# Editing a minibinder against a PP2 domain-containing protein

The target, a PP2 domain-containing protein: QNRLKMDPEEVEARKYLGLQVQLGHCLSYILPQADEKLLWPSYIPLFDQLVYGISLNNGAQKYYLNKQTNSNRVYIPPKSLNIAWGHDPRYWKWELLEEWDKRALLAVLIKVNWFDVRGSVKASLLSSRILYLVAFVVYFNEDAHGWHVPVNLVLKKPNGCKIESKVNIEGKPKGEYFEVDAGELILDNCGCGDSGIIEFAMYEHGSHEKRGLVMKGVILRSKASDGCPHANVK

The starting minibinder, of 82 residues: GSLYEGLDAPVALKPLGNDKSAWFMEVRTDDIQILVIAPGLTKAQIQAIVDQAKEDPEGLEDFLEELQEEDPEIKYMVIRVN

Co-folded model of the target and the binder:
């Protein structure tokens, strides 16, 4: 019998991957989109690879299996965002900045009046029945200016429901990444395949000049506390 | 034609990410949703795997092990929902 020949640690890893499928993590949707060779047929190396993170769809997203929350975590790099004036070197420059991954190409705002950054992601990349936060990840460089007016945030859920808010980011420290929350959502059930689109935007269209924001991307992560996964304890 | 034409479905076969030498096969039964199969399988072998998963899903790993003994280049991984 196959189970009698398998190490207990491999049996546990196999069970853990099955639990992710049972919880609606859509591995059957995610694994075929991997940009890199997956470390199969052993279960532990594959599990560890997913926790470390894998690139999807020619670098359009990066996917992580978050062990602490038993949920999918997704990062969308700035190259996958629609940045107004983003192709015009008078207004935005694209720099390879040192990150933990070393080769992150980030969008650096030189100056604009019309600040508008938008993106979307398939809901099938996220876990069902997990409270998610969708946030823009940014920081202020030495040139940061013009952020005294709150920025507008939009999150549009697959069901068409919108969250709109204004966030004051003026007081944020320079040189440190911070999150600008676009909103929260819970997906009702496993929507493996064509389960709809999550849309998000961060914008400010006033006539004043804005400078020195560095766009790292968008993160979609669990808001679950370090308590029970089914309880919203903060 | 394509390996997945003419199969007695429901089976989806896709290249496994950027590794075009490996196939992801998803067989949907009560117990099994994800199955990863190496390339080089004949259409008849793929159909036999699907039939095994439908008729005796508990014996699928033993079946695949036997297939691998006959062809050691076959590699597989089964992820179950129980």

The target site offered a nonpolar surface that included Leu17, Val21, Leu31, Pro32, Trp40 and Tyr43, along with the hydroxyl of Ser28 and the positive charges of Arg3 and Arg14. The starting binder met it mainly with strands and loops. Binder Phe24 lay against target Ser28 and Pro32, and binder Met77 against target Trp40, Pro41, Tyr43 and Leu46. From the binder's second helix, Glu61 formed a salt bridge with target Arg14.

All structures and binding effects described here were computed rather than measured. Each mutant was made from, and compared with, the best design so far, called the working design.

## D19L and E26N

After D19L and E26N, the binder showed a large loss in predicted affinity. Binder Asp19 had grazed target Lys37, and Glu26 had hydrogen-bonded to target Ser28. Both edits removed a negative charge, but the mutant could not be placed reliably on the target, leaving the cause open.

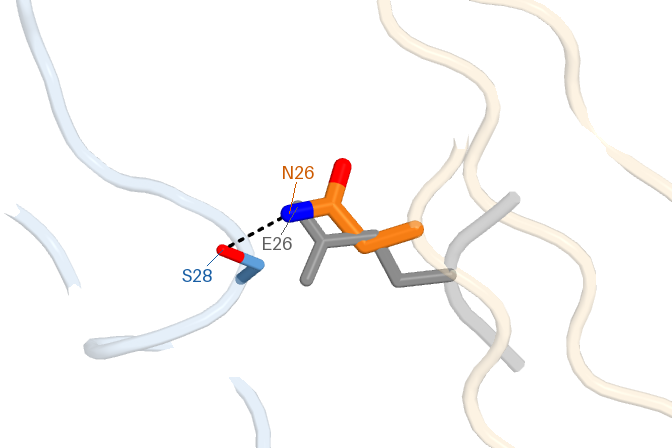
E26N beside target Ser28, with the old side chain in gray, the new one in orange and the target in blue. Each close-up shows one of several predicted models, with close polar atoms joined by dashes; the description keeps to bonds found in a majority of the models.

## F24V, E26Q and D62P

For the F24V, E26Q and D62P mutant, predicted binding persisted about unchanged, and the edits were not kept. The smaller Val24 still lay against target Ser28 and Pro32, and Gln26 retained the hydrogen bond to that serine, suggesting that the bond needed no charge. Pro62 gave up only a faint contact with target Asn2.

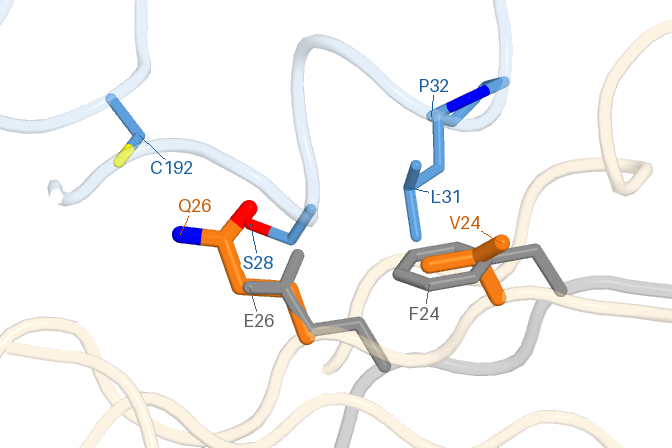
F24V and E26Q near target Ser28, Leu31 and Pro32.

## I34P

The I34P mutant's predicted affinity decreased. Binder Ile34 had made no lasting contact with the target, yet the mutant yielded no dependable complex. Proline lacks a backbone amide hydrogen and fits poorly within a sheet, so it may have distorted the third strand.

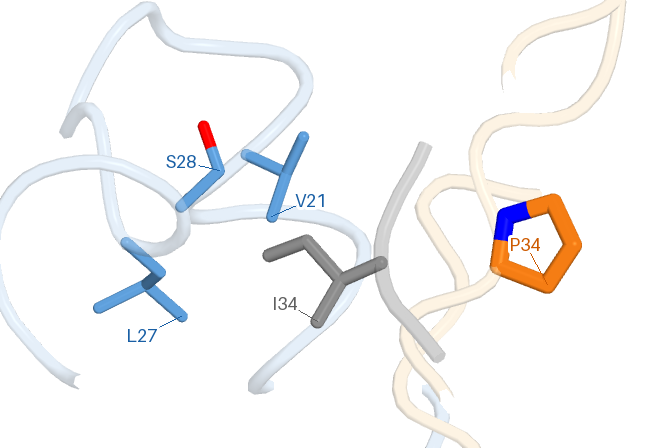
I34P overlaid on the earlier design's pose, near target Val21, Leu27 and Ser28.

## E61N, E65D and R80L

Of the working design and the E61N, E65D and R80L mutant, the better predicted binder was by far the working design. The mutant's placement was uncertain. Losing the salt bridge from Glu61 to target Arg14 may have outweighed any relief from removing binder Arg80, which had sat near the like charges of target Arg3 and Arg14. Glu65 had only brushed target Lys5.

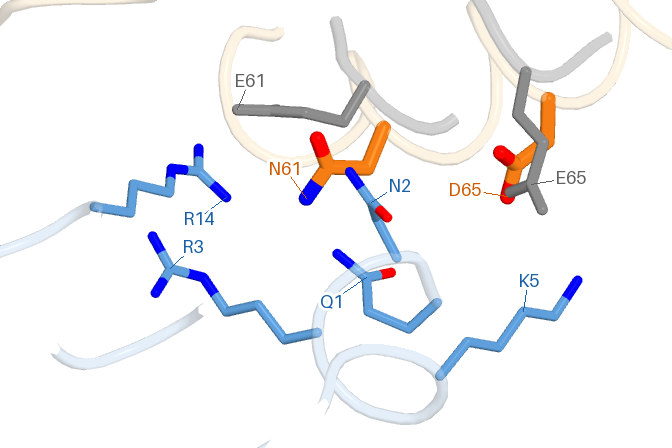
E61N and E65D overlaid on the earlier design's pose, near target Arg3, Lys5 and Arg14.

## G6N

G6N was expected to leave affinity essentially intact and was not carried forward. Neither glycine nor asparagine at this loop position engaged the target consistently.

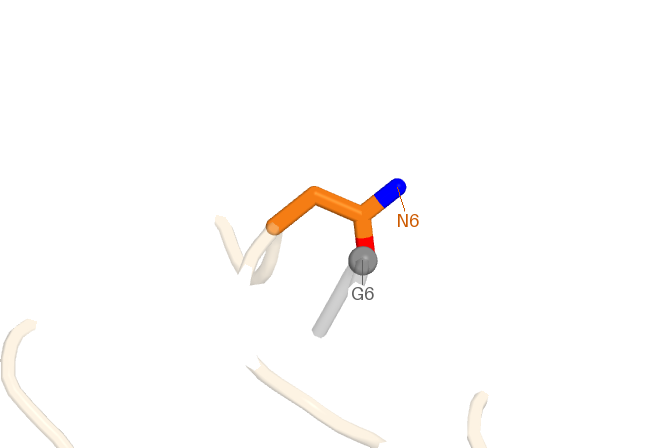
G6N, with no target residue near enough to be drawn.

## F24T and M77L

In this binder, F24T and M77L reduced predicted binding, and no trustworthy bound arrangement emerged. Threonine brought a hydroxyl to the position facing target Pro32, while branched leucine replaced the flexible methionine that had fitted among target Trp40, Pro41, Tyr43 and Leu46. Either could have disturbed the packing.

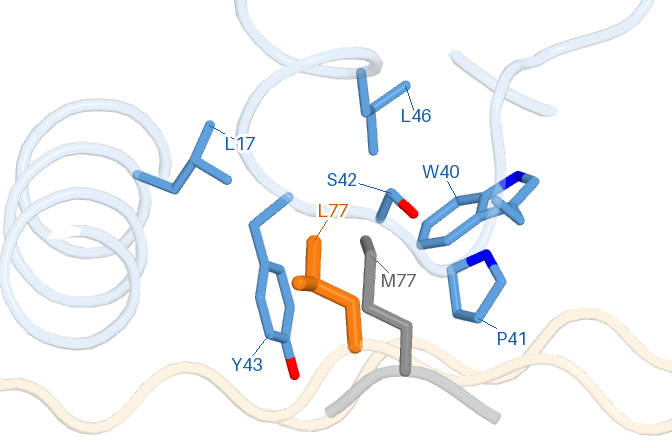
M77L among target Trp40, Pro41, Tyr43 and Leu46.

## I34S, E61M and Y76V

After I34S, E61M and Y76V, the binder showed a loss in predicted affinity. Its position on the target was unresolved, but uncharged Met61 could not have preserved the salt bridge to target Arg14. Binder Ile34 and Tyr76 had made little or no target contact, although replacing these strand residues might have affected the fold.

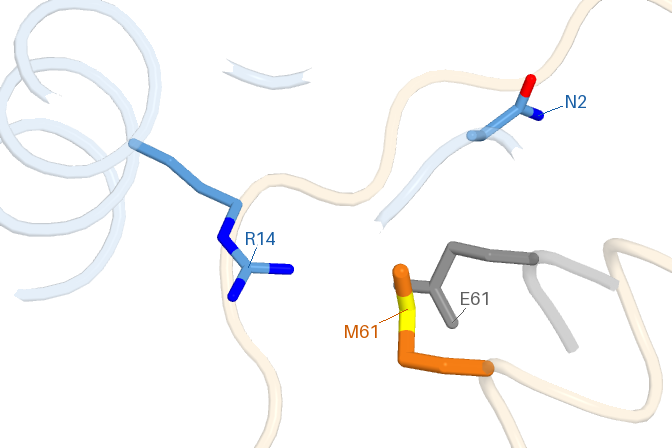
E61M near target Asn2 and Arg14.

## E61R

For the E61R mutant, predicted binding deteriorated, and no convincing complex was found. This single edit put a positive charge where glutamate had paired with target Arg14, plausibly turning attraction into repulsion. The starting sequence remained the working design.

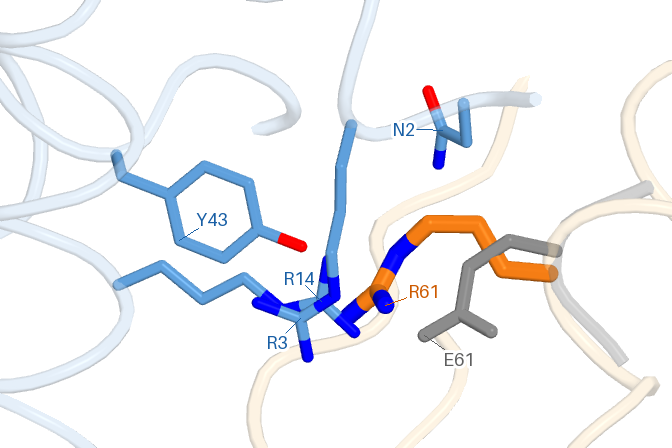
E61R overlaid on the earlier design's pose, near target Arg3 and Arg14.

## F24L, Q33H and I46L

Between the working design and the F24L, Q33H and I46L mutant, the better predicted binder was the mutant, which became the working design. On the second strand, Leu24 kept the contacts with target Ser28 and Pro32 and also reached target Leu31. His33 lost the glutamine's contact with target Val21, and binder position 46, in the first helix, stayed out of the interface. Leucine may have fitted the nonpolar patch better than the flat phenyl ring, but its contribution was not isolated.

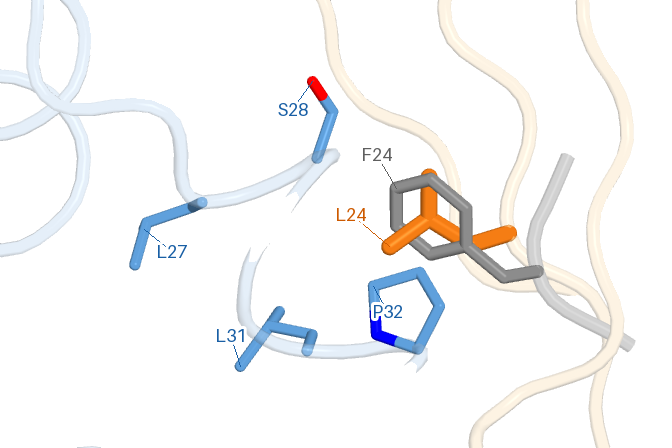
F24L beside target Leu27, Ser28, Leu31 and Pro32.

## I32L

I32L was expected to raise affinity and was carried forward. Ile32, in a loop, had skimmed target Val21, whereas Leu32 made no persistent contact.

The larger changes lay along the adjoining third strand. Binder Ile34 left target Leu27 and Ser28, which it had by then come to touch, and binder Val36 left target Trp40. Instead, binder Leu35 met target Leu27, while binder Ile37 and Pro39 settled against the tryptophan. The edit apparently acted indirectly, shifting the strand so that different nonpolar side chains faced the site.

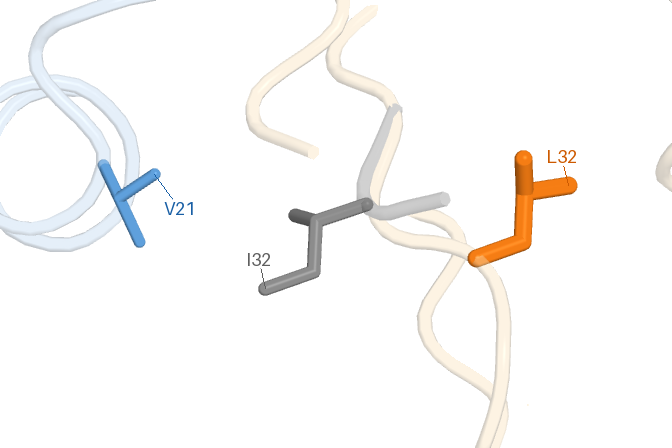
I32L near target Val21.

## E61D

In this binder, E61D reduced predicted binding. Glu61 had by now formed salt bridges with target Arg3 and Arg14, but aspartate, shorter by one methylene group, reached only Arg14. Binder Asp62 and Glu65 also lost their pairing with target Arg3, although Lys75 gained contact with target Trp40. Reach therefore seemed to matter as well as charge.

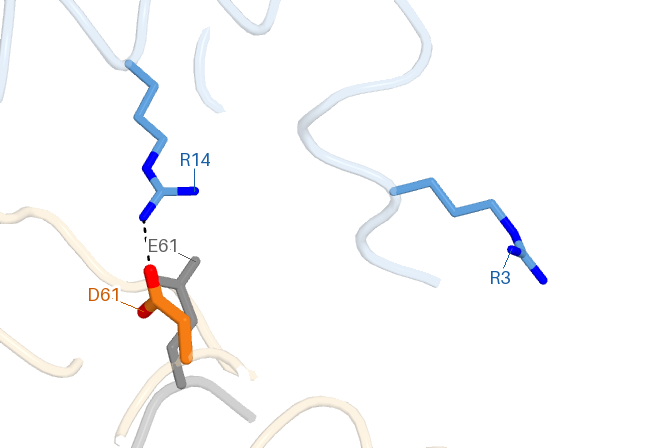
E61D with target Arg3 and Arg14.

## D19I and Y76K

After D19I and Y76K, predicted affinity fell far below that of the working design, and the binding geometry became uncertain. Binder Asp19 had rested against target Lys37, while Tyr76 had made only glancing contacts. As with D19L, a nonpolar residue had replaced an acid near that lysine, so lost attraction was a possible cause, though neither edit was tested alone.

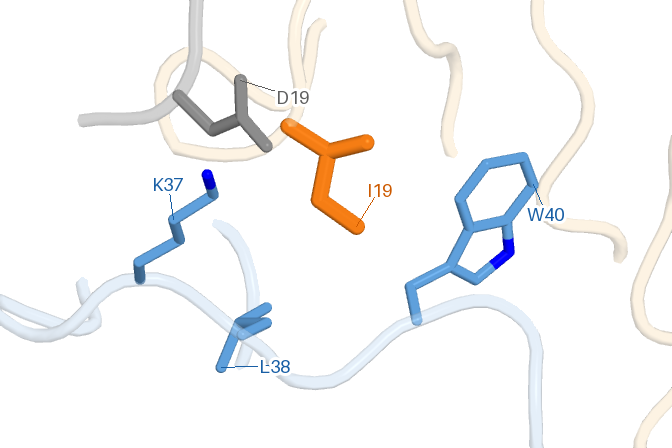
D19I near target Lys37, Leu38 and Trp40.

## I34T and P39A

For the I34T and P39A mutant, predicted binding improved greatly, and it became the working design. Thr34 lightly touched target Val21, where isoleucine had lacked a stable contact, and Ala39 lay against target Trp40 as proline had. Binder Lys75 also gained contact with that ring, while Glu65 lost its salt bridge to target Arg3 and Met77 left target Ser42.

These small exchanges did not explain so large a gain. Threonine suits strands, and alanine restores a backbone amide hydrogen, so the pair may have steadied the third strand.

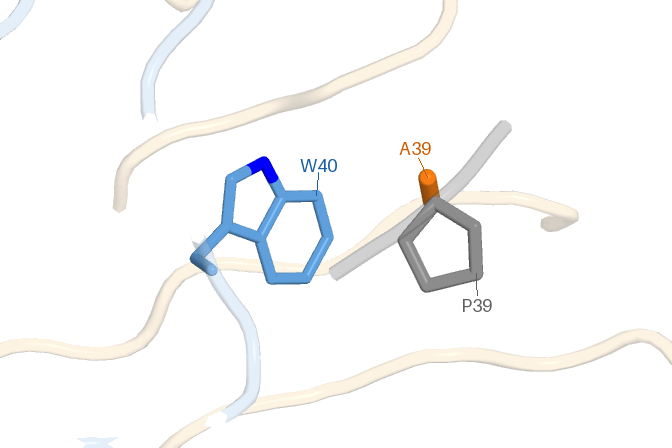
P39A beside target Trp40.

## L32P and K75E

The L32P and K75E mutant's predicted affinity was roughly maintained, and the working design stood. Pro32 shed a marginal contact with target Gln22. Glu75 lost the lysine's contact with target Pro41 but stayed against target Trp40, suggesting that the side chain's carbon stem mattered more there than its charge.

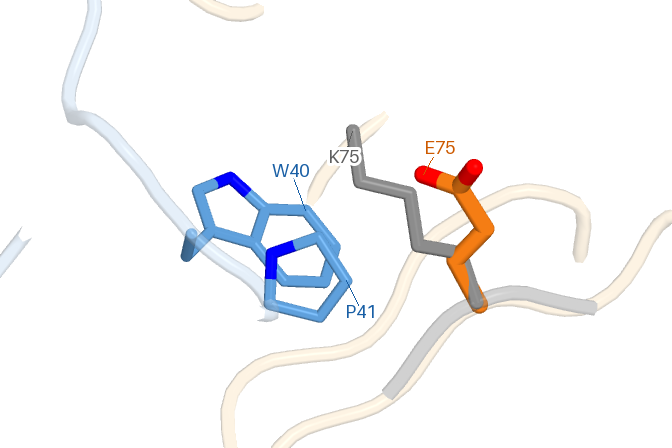
K75E beside target Trp40 and Pro41.

## G17D, E61R and R80E

Of the working design and the G17D, E61R and R80E mutant, the working design was predicted to bind better. Arg61 traded the salt bridges with target Arg3 and Arg14 for a like charge near the latter. Glu80 removed a similar repulsion but only grazed target Arg14 and Gly18, apparently too little to compensate. Asp17 lost the glycine's slight contact with target Pro32.

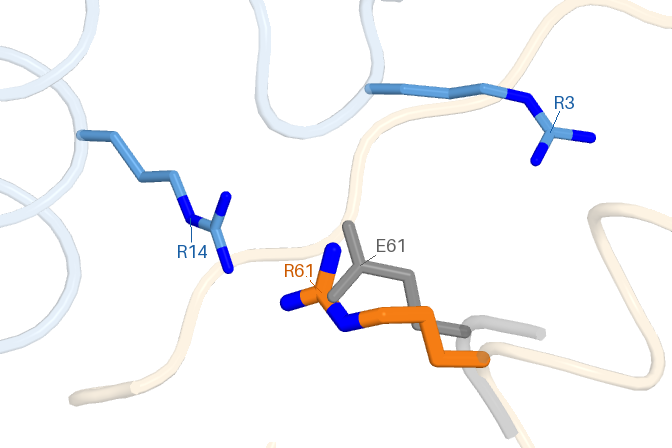
E61R with target Arg3 and Arg14.

## N18G

N18G was expected to leave affinity about the same and was not kept. Binder Asn18 had loosely touched the target loop from Ala34 to Lys37. In the mutant, backbone hydrogen bonds joined Gly18 to target Ala34 and Gly17 to target Leu31, but binder Leu16 lost its packing against that leucine. Gains and losses may have cancelled.

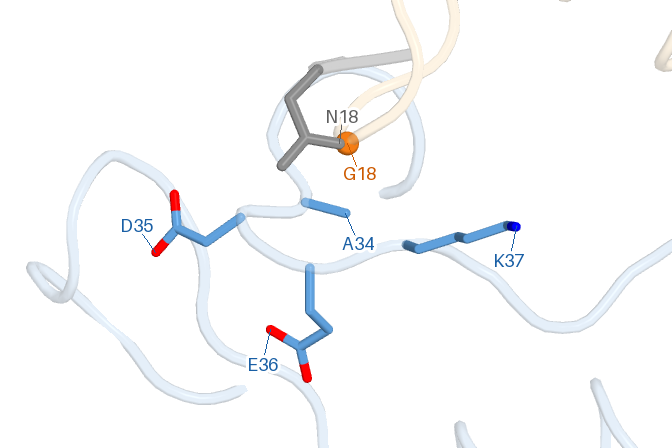
N18G beside target Ala34, Asp35, Glu36 and Lys37.

## H33F, V78E and I79L

Together, H33F, V78E and I79L reduced predicted binding. In the working design, His33 had come to hydrogen-bond to the backbone of target Val21 and, through its own backbone, to target Gln22. Phe33 touched these residues without those bonds. Glu78 kept the backbone hydrogen bond to target Tyr43, and Leu79 added target Val21 and Tyr43 to the existing contact with target Leu17. The lost bonds, or the new charge on the fourth strand, may have outweighed the extra packing.

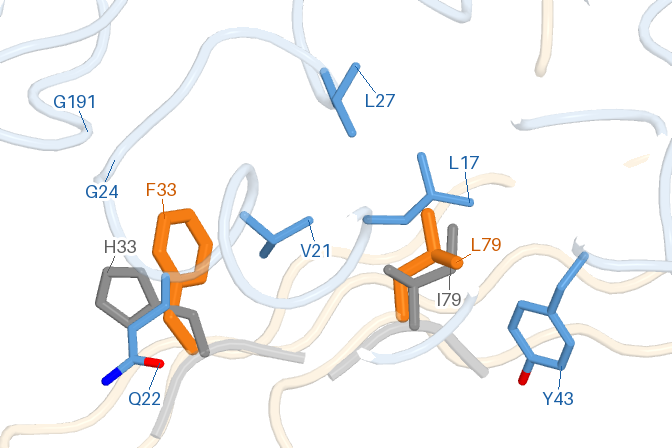
I79L and H33F near target Leu17, Val21, Gln22 and Tyr43.

## L24K and I79V

In this binder, L24K and I79V sharply reduced predicted binding, leaving no well-defined complex. Lysine brought a charge to the position that had covered target Leu31 and Pro32, where burying it would probably be costly. Valine shortened the side chain that had reached target Leu17, and may also have contributed.

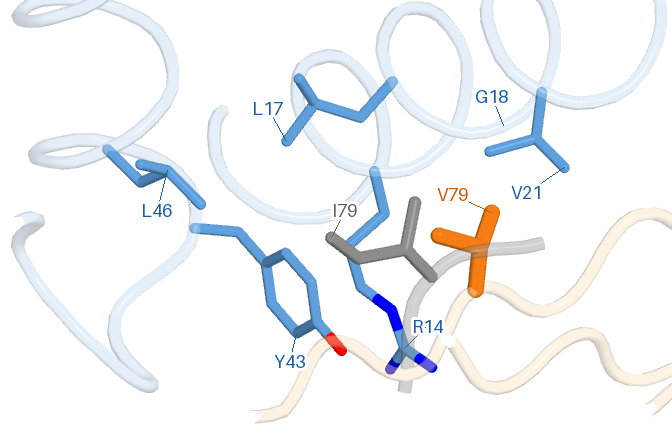
I79V near target Leu17, Val21 and Tyr43.

## The final design

The best design overall: GSLYEGLDAPVALKPLGNDKSAWLMEVRTDDLHTLVIAAGLTKAQLQAIVDQAKEDPEGLEDFLEELQEEDPEIKYMVIRVN

It carried F24L, I32L, Q33H, I34T, P39A and I46L. Its interface was modelled with confidence, and it was predicted to bind far better than the starting design.

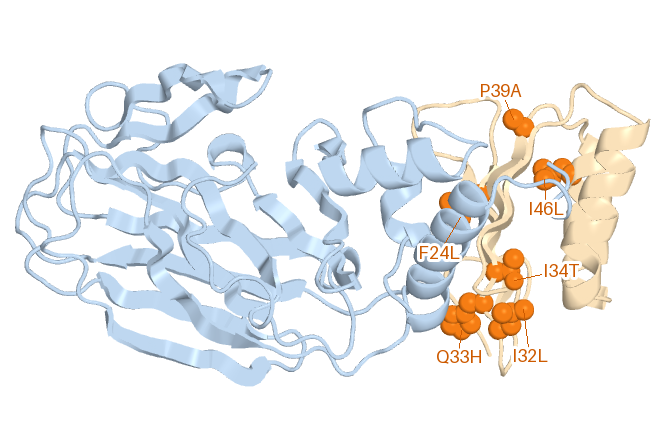
The final complex, with the target in pale blue, the binder in pale orange and the side chains that differ from the start as orange spheres.

## What the target wanted from a binder

The predictions favored a nonpolar sheet face with hydrogen bonds and acidic residues around it. Binder Leu24 covered target Leu31 and Pro32, Leu35 met target Val21 and Leu27, and Ile79 met target Leu17. Binder Ile37, Ala39, Lys75 and Met77 gathered around target Trp40. Binder Glu26 supplied a hydrogen bond to target Ser28, as glutamine also could, and His33 supplied one to the backbone of target Val21. Leucine at binder position 32, and Thr34 together with Ala39, were favored too, perhaps for how they positioned the third strand.

The clearest preference was for glutamate at binder position 61, negative and long enough to reach target Arg3 and Arg14. Single edits argued against aspartate or arginine there, and against proline at binder position 34. Combined edits warned, less firmly, against polar or charged residues at binder position 24 and against nonpolar replacements for binder Asp19 or His33.